The binder covers a surface of short strands and loops, rich in aromatic side chains, in the C-terminal part of a peptidase inhibitor family I36 protein from Streptomyces. It is an 86-residue minibinder that meets this surface with an N-terminal loop and its first two helices. All structures here are computed, and every verdict on binding comes from a prediction of the interface, not a measurement.

Target sequence: MRTRSVLTALGASVALTLGAASGAGADVGPAAPFEDCKRGYICVYTGLNGTGVMQKWLGDDPNWLDGDKQFHGRVRSICNHGTEDPNNLETVLFYFQTNYRSYYASAGKDWCGNTQSDGSSVKLRSHKWVKA

Starting binder, the initial lead: QNPMFFGPLSLEVRKEILQDYLESVKKSGDKEELKFLKKVLKRFKKQFAKEFDEVVKNKGDPEQEKQIKEIIKIYEEAAKALREKQ

Co-folded model of the target and the binder:
């Protein structure tokens, strides 16, 4: 896995980052959508608007189907609550296949929302943090 | 709103995405995946053409022009690979 754990260490400054990332409160609407996507994480959900089954990561994951954090669900929403990173690794690229194959789309810092406008899901299998 | 397809991604990241995409096309034997990749390639072309026109207006940036030429080559190779699998 790539070094997104540095963002977690910067996330120990989470109180400062939460203040600086100010959009967290604005991105969590009524019934607190995405509230469980804590600062520092990239989160994905099987439901719309941060509902359903959630999976989260601090760093990259080249294969969502292996390890202790397996995620087999179809993604309907995403929330990038990544903290500021000294190397600007703040944007997440998502892929349909493992090992960063078949690019789907990106989520910039503090972007939280649904994957498809019609409410359907996408089946994703890897992600990585990049400098936009 | 949906996640950004290319959004504010730098040319370096876009090049990386296209290289990953080319590898996906080369390794794919799944007709559904190839149909989807063709759709994605059309979207790359649309957004990239817009970005290319803007860079041409900014004549004094030879490094940016070099990166765009590299991206065009990768895009063309990906399009060729898709045609060969049709």
């Amino acid at each position: 896995m790539r070094t997104r754990s540095v963002l977690t260490a910067l996330g120990a400054s989470v109180a400062l980052t939460l203040g600086a990332a100010s959009g967290a409160g604005a991105d969590v609407g009524p019934a607190a959508p995405f509230e469980d996507c804590k600062r520092g994480y990239i989160c994905v959900y099987t439901g719309l608007n941060g509902t359903g089954v959630m999976q989260k990561w601090l760093g990259d994951d080249p294969n969502w189907l292996d390890g202790d954090k397996q995620f087999h669900g179809r993604v309907r929403s995403i929330c990038n609550h990544g903290t500021e990173d000294p190397n600007n690794l703040e944007t997440v690229l998502f892929y349909f296949q493992t090992n960063y194959r078949s690019y789907y789309a990106s989520a910039g810092k503090d972007w939280c929302g649904n994957t498809q406008s019609d409410g359907s899901s996408v089946k994703l299998r890897s992600h990585k943090w990049v400098k936009a | 709103q949906n996640p950004m397809f290319f959004g504010p991604l730098s040319l370096e990241v876009r090049k990386e995405i296209l290289q990953d995409y080319l590898e996906s096309v080369k390794k794919s034997g799944d007709k559904e995946e190839l149909k989807f990749l063709k759709k994605v390639l059309k979207r790359f072309k649309k957004q990239f053409a817009k970005e290319f026109d803007e860079v041409v207006k900014n004549k004094g940036d030879p490094e940016q022009e070099k990166q765009i030429k590299e991206i065009i080559k990768i895009y063309e190779e990906a399009a060729k690979a898709l045609r060969e699998k049709q």

The first round puts lysine in place of Pro8, a binder loop residue that grazes target Ala132. The variant ranks worse and is dropped. It cannot be placed reliably on the target, perhaps because the loop depends on proline's stiffness.

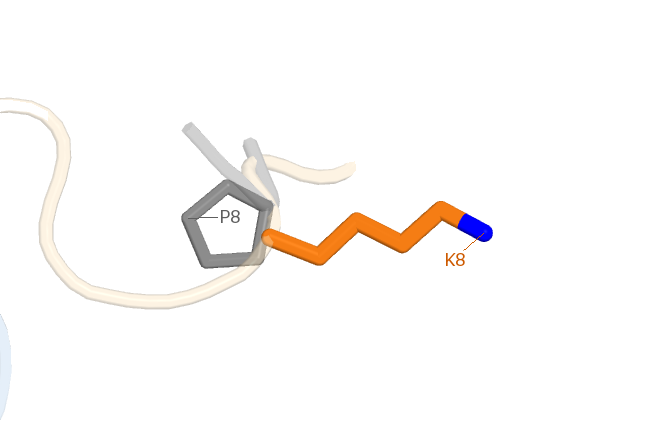
Lysine in place of Pro8, with no target residue near enough to draw; close-ups show old side chains gray, new ones orange and target residues blue. These views use one predicted model apiece and draw its polar contacts as dashes; the text goes by what most predictions agree on, which may be fewer bonds.

The second round combines leucine in place of Phe5, phenylalanine in place of Leu9 and alanine in place of Glu16. The originals respectively contact target Tyr103, rest against Ala132 and form a salt bridge with Lys128. Predicted affinity is far lower, and the pose is uncertain. Alanine cannot keep the charge pair, but the three effects are inseparable.

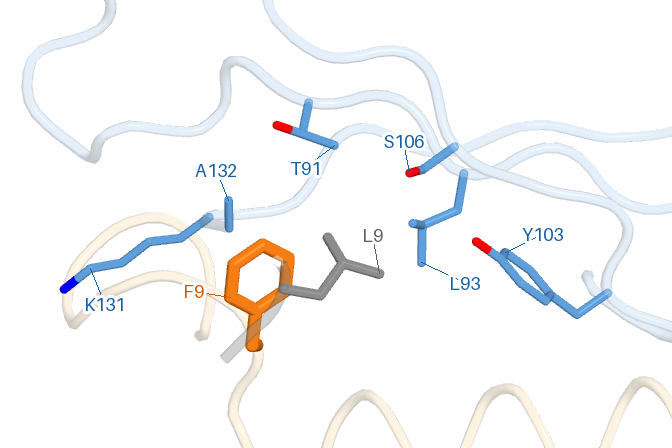
Phenylalanine in place of Leu9, overlaid on the earlier pose near target Leu93, Tyr103 and Ala132.

Next come serine in place of Gln1, methionine in place of Asp20 and leucine in place of Ser24. Gln1 skims target Trp111 and Asn114, Asp20 bonds to Tyr95 and Lys128, and Ser24 touches Arg101 and hydrogen-bonds to the Ser102 backbone. This is a far poorer predicted binder, with no dependable pose. Losing polar side chains from helix 1 may be responsible.

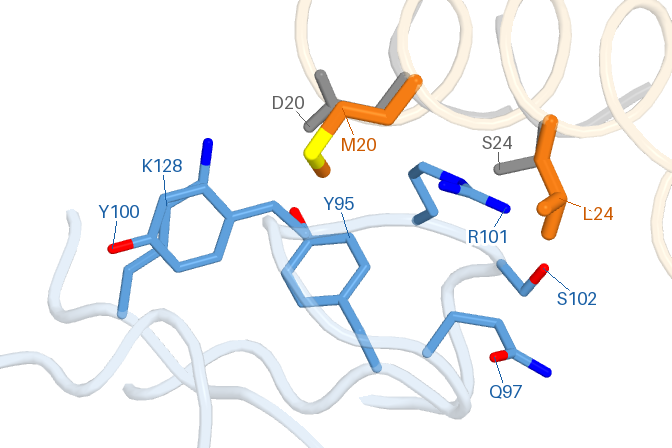
Methionine in place of Asp20 and leucine in place of Ser24, overlaid on the earlier pose near target Tyr95, Arg101, Ser102 and Lys128.

Round four has leucine in place of Met4, whose backbone bonds to target Ser106, and glycine in place of Phe5, which lies against Tyr103. The pair is predicted to destabilize the complex. The pose is too uncertain to implicate either replacement.

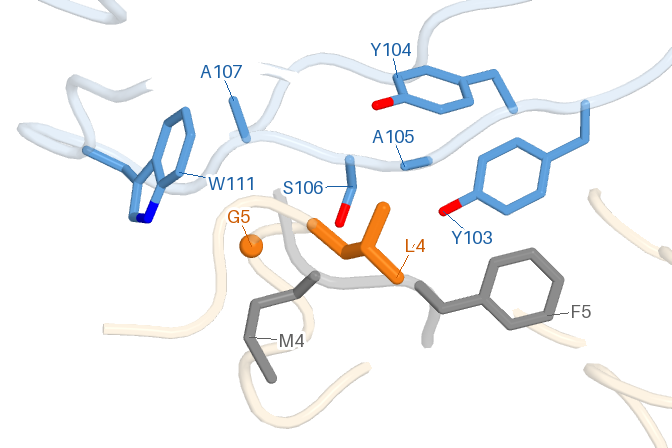
Leucine in place of Met4 and glycine in place of Phe5, overlaid on the earlier pose near target Tyr103, Ser106 and Trp111.

Round five brings threonine in place of Asn2, which contacts target Gln116 and Ser117, with tryptophan in place of Pro8, near Ala132, and valine in place of Asp20, the partner of Tyr95 and Lys128. It ranks far worse, and no clear pose emerges. Removing the acid is again one possible cause.

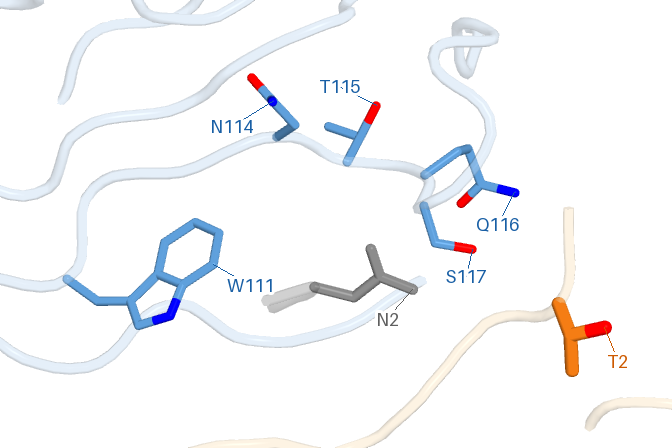
Threonine in place of Asn2, overlaid on the earlier pose near target Gln116 and Ser117.

Round six tests only tryptophan in place of Leu9, the neighbor of target Ala132. Predicted affinity is much lower. New contacts cannot be trusted, but the large ring may not fit.

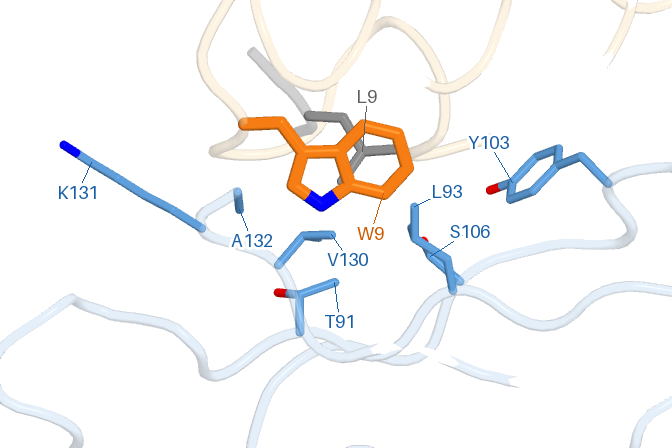
Tryptophan in place of Leu9, overlaid on the earlier pose near target Leu93, Val130 and Ala132.

Round seven tries asparagine in place of Leu9 at that same contact. This is predicted to destabilize the complex greatly, again leaving the pose unresolved. Asparagine is roughly leucine's size but polar, so the site seems to need both modest bulk and hydrophobicity.

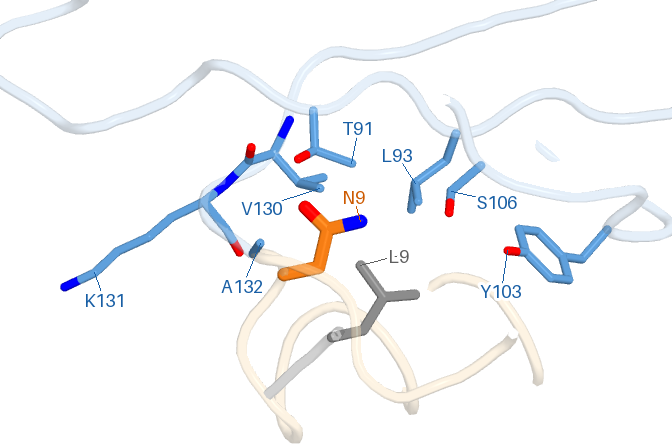
Asparagine in place of Leu9, overlaid on the earlier pose near target Leu93, Val130 and Ala132.

Round eight joins arginine in place of Pro8 and methionine in place of Leu9, both by target Ala132, with aspartate in place of Glu33, which brushes Gln97 and Ser102. The variant ranks far worse and lacks a credible pose. Methionine is hydrophobic, so leucine's branched shape may matter too, though the other replacements could equally account for the loss.

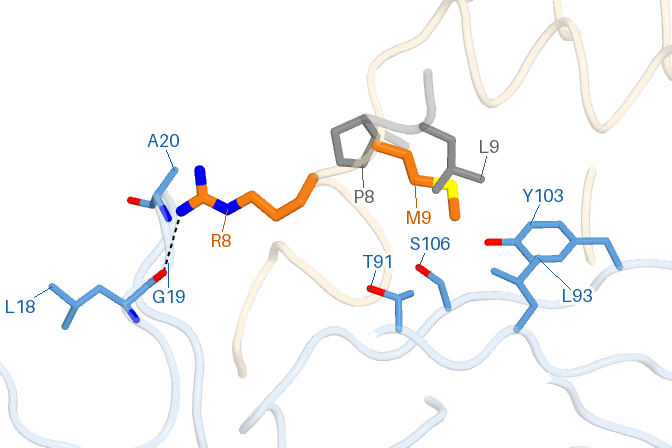
Arginine in place of Pro8 and methionine in place of Leu9, with target residues including Leu93, Tyr103 and Ser106.

Round nine places aspartate in place of Asn2, which touches target Gln116 and bonds to the Ser117 backbone. Predicted affinity is essentially unchanged, and the variant is not kept. Asp2 makes no lasting contact, while binder Phe6, Glu33 and Val40 settle against target Tyr103, Gln97 and Phe96, respectively. Asn2's contacts appear dispensable or readily offset.

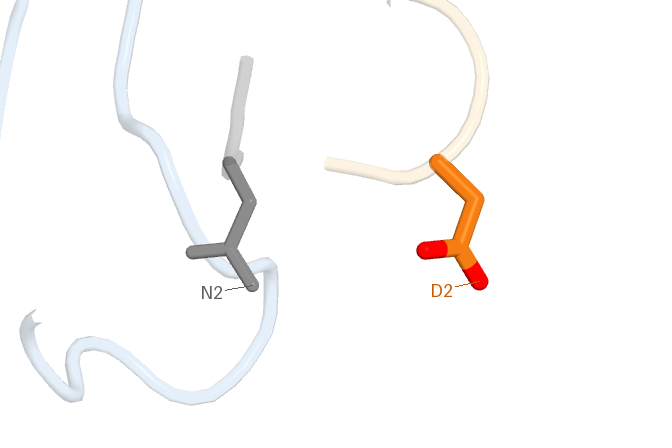
Aspartate in place of Asn2, with the old binder overlaid on the new pose and no target residue near enough to draw.

Round ten pairs leucine in place of Met4, beside target Ser106, with lysine in place of Gln47, which has no regular target partner. The result is a poorer predicted binder. Its pose is unreliable, and contacts offer no explanation.

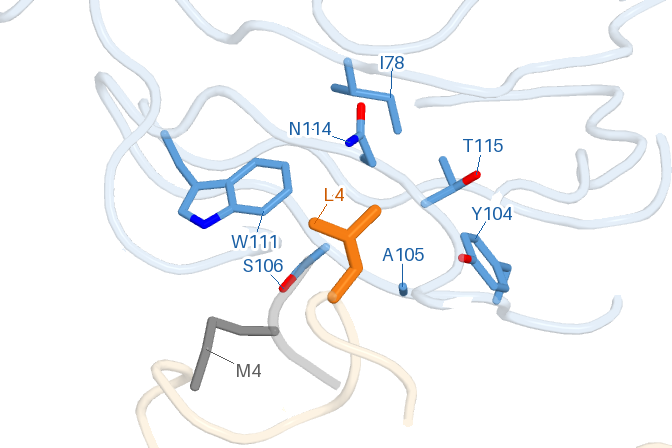
Leucine in place of Met4, near target Tyr104, Ser106 and Trp111.

Round eleven introduces tyrosine in place of Ser24, which sits against target Arg101 and the Ser102 backbone. It ranks far worse, so the starting design is still the current lead. No firm pose results; a ring probably crowds a spot where serine's small hydroxyl reaches the backbone.

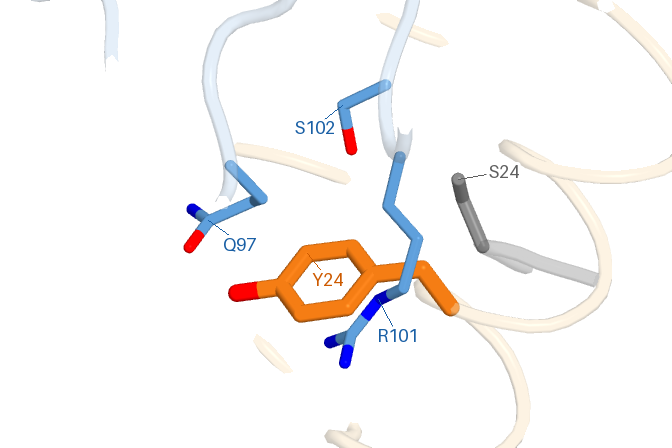
Tyrosine in place of Ser24, overlaid on the earlier pose near target Gln97, Arg101 and Ser102.

Round twelve uses asparagine in place of Phe36, which rests on target Phe96, and threonine in place of Gln67, a helix 3 residue without persistent target contact. The pair is predicted to stabilize the complex and becomes the current lead. Asn36 still meets Phe96, and Thr67 stays off the target. The pose shifts: binder Tyr21 and Val40 reach target Tyr103, while Met4 loses its bonds to Ser106. A smaller residue 36 may permit this reseating, although neither replacement is tested alone.

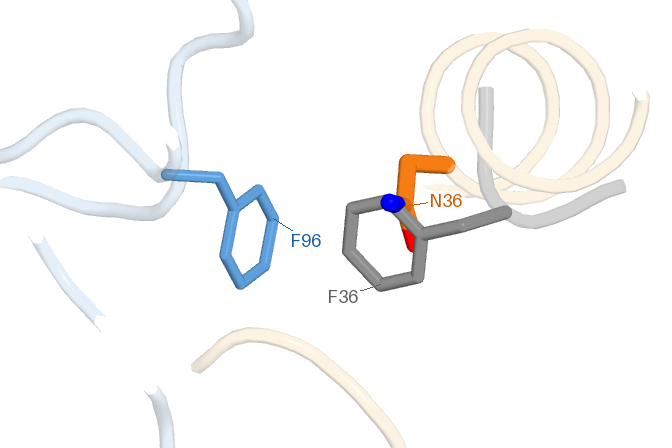
Asparagine in place of Phe36, beside target Phe96.

Round thirteen sets histidine in place of Met4, asparagine in place of Arg43 and valine in place of Phe44. In the current lead, these positions touch target Thr115 and Gln116, bond to the Tyr104 backbone, and lean on Tyr103, respectively. Predicted affinity is lower, and the set is discarded. The pose shifts and His4 meets Ala105, but Asn43 and Val44 lose their contacts, plausibly because they are too short.

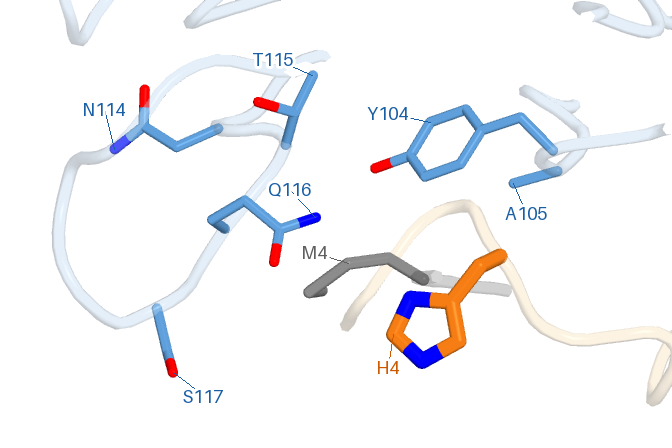
Histidine in place of Met4, near target Ala105, Thr115 and Gln116.

Round fourteen makes one replacement, leucine in place of Glu33, which now hydrogen-bonds to target Gln97 and Ser102. This far better predicted binder becomes the current lead. Leu33 nestles against Phe96 and Gln97, and binder Met4 and Ser10 gain backbone bonds to target Ser106 and Ala132, though Val40 leaves Tyr103. Covering an aromatic ring with leucine is probably worth more than hydrogen bonds that require stripping water from a charged group.

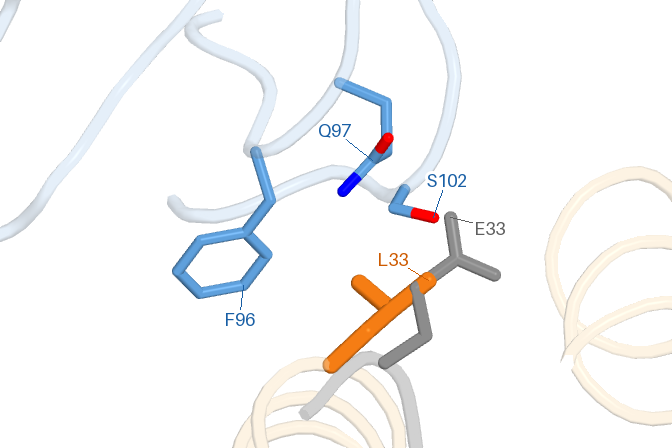
Leucine in place of Glu33, with the old binder overlaid on the new pose near target Phe96, Gln97 and Ser102.

Round fifteen combines leucine in place of Met4, which contacts target Ser106 and Trp111, with valine in place of Tyr21 and glutamate in place of Lys27, neither of which holds a target contact in the current lead. The variant ranks better and is carried forward. Leu4 lies against Ala107 and Trp111, Val21 grazes Tyr103, and Glu27 forms a salt bridge with Arg101. Binder Phe5, Asp20 and Ser24 also gain hydrogen bonds. Reversing the charge near arginine is a plausible contributor, but is not isolated, and Leu4 also appears in two earlier variants that rank worse.

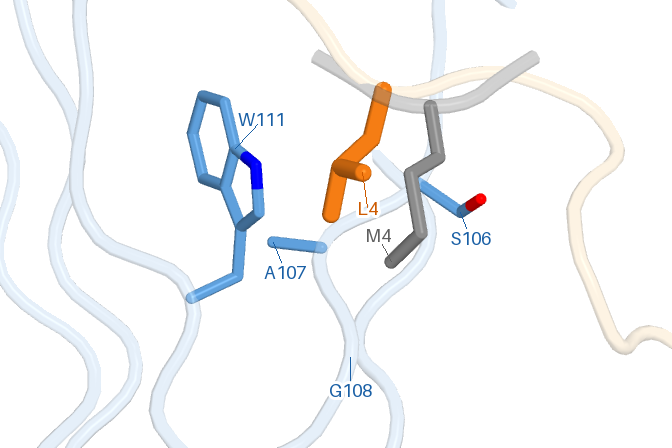
Leucine in place of Met4, near target Ser106, Ala107 and Trp111.

Round sixteen tests glycine in place of Phe5, whose backbone now bonds to target Ser106. It ranks about the same and is not adopted. Gly5 only skims Ser106, and binder Leu4 and Leu9 lose touch with target Ala107 and Leu93. The phenyl ring apparently adds little in this pose.

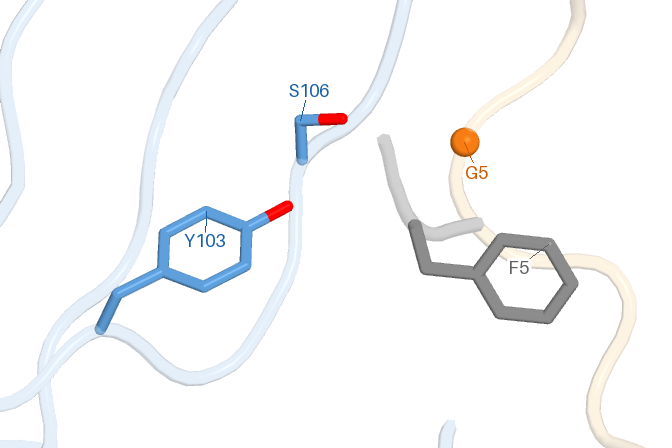
Glycine in place of Phe5, near target Tyr103 and Ser106.

The best design is that of round fifteen, carrying Leu4, Val21, Glu27, Leu33, Asn36 and Thr67. It ranks far better than the start, and its interface is predicted with confidence.

Final binder: QNPLFFGPLSLEVRKEILQDVLESVKESGDKELLKNLKKVLKRFKKQFAKEFDEVVKNKGDPEQEKTIKEIIKIYEEAAKALREKQ

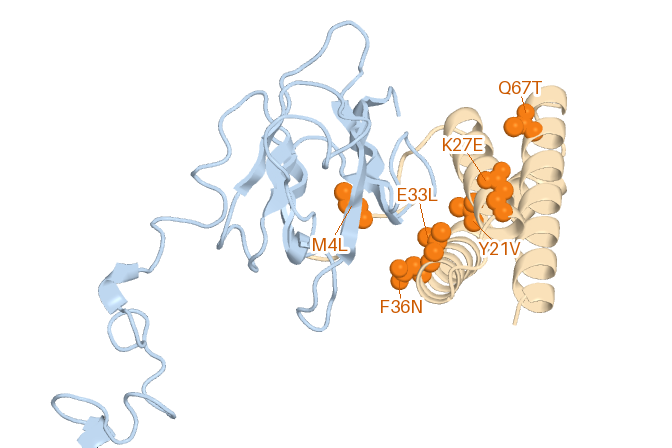
The final complex, with the target pale blue, the binder pale orange and side chains that differ from the start as orange spheres.

The predictions favor aliphatic side chains over this target's hydrophobic patches. The clearest cases are binder Leu33 against target Phe96 and binder Leu9 between target Leu93 and Ala132. Binder Leu4, Phe6, Ile17, Leu37 and Val40 extend the cover across target Trp111, Tyr103 and their neighbors, and position 36 needs no aromatic ring.

Around these patches, the modelled interface uses acids at binder positions 16 and 27 to meet target Lys128 and Arg101, and Asp20, a small Ser24 and a long Arg43 to bond with the target backbone from Ser102 to Tyr104. Apart from Ser24, support for these comes from contacts and combined replacements. The predictions disfavor bulky or polar residues at binder position 9, a large ring at 24, glutamate at 33 and lysine in place of Pro8, and more tentatively the loss of Asp20 or shorter side chains at 43 and 44.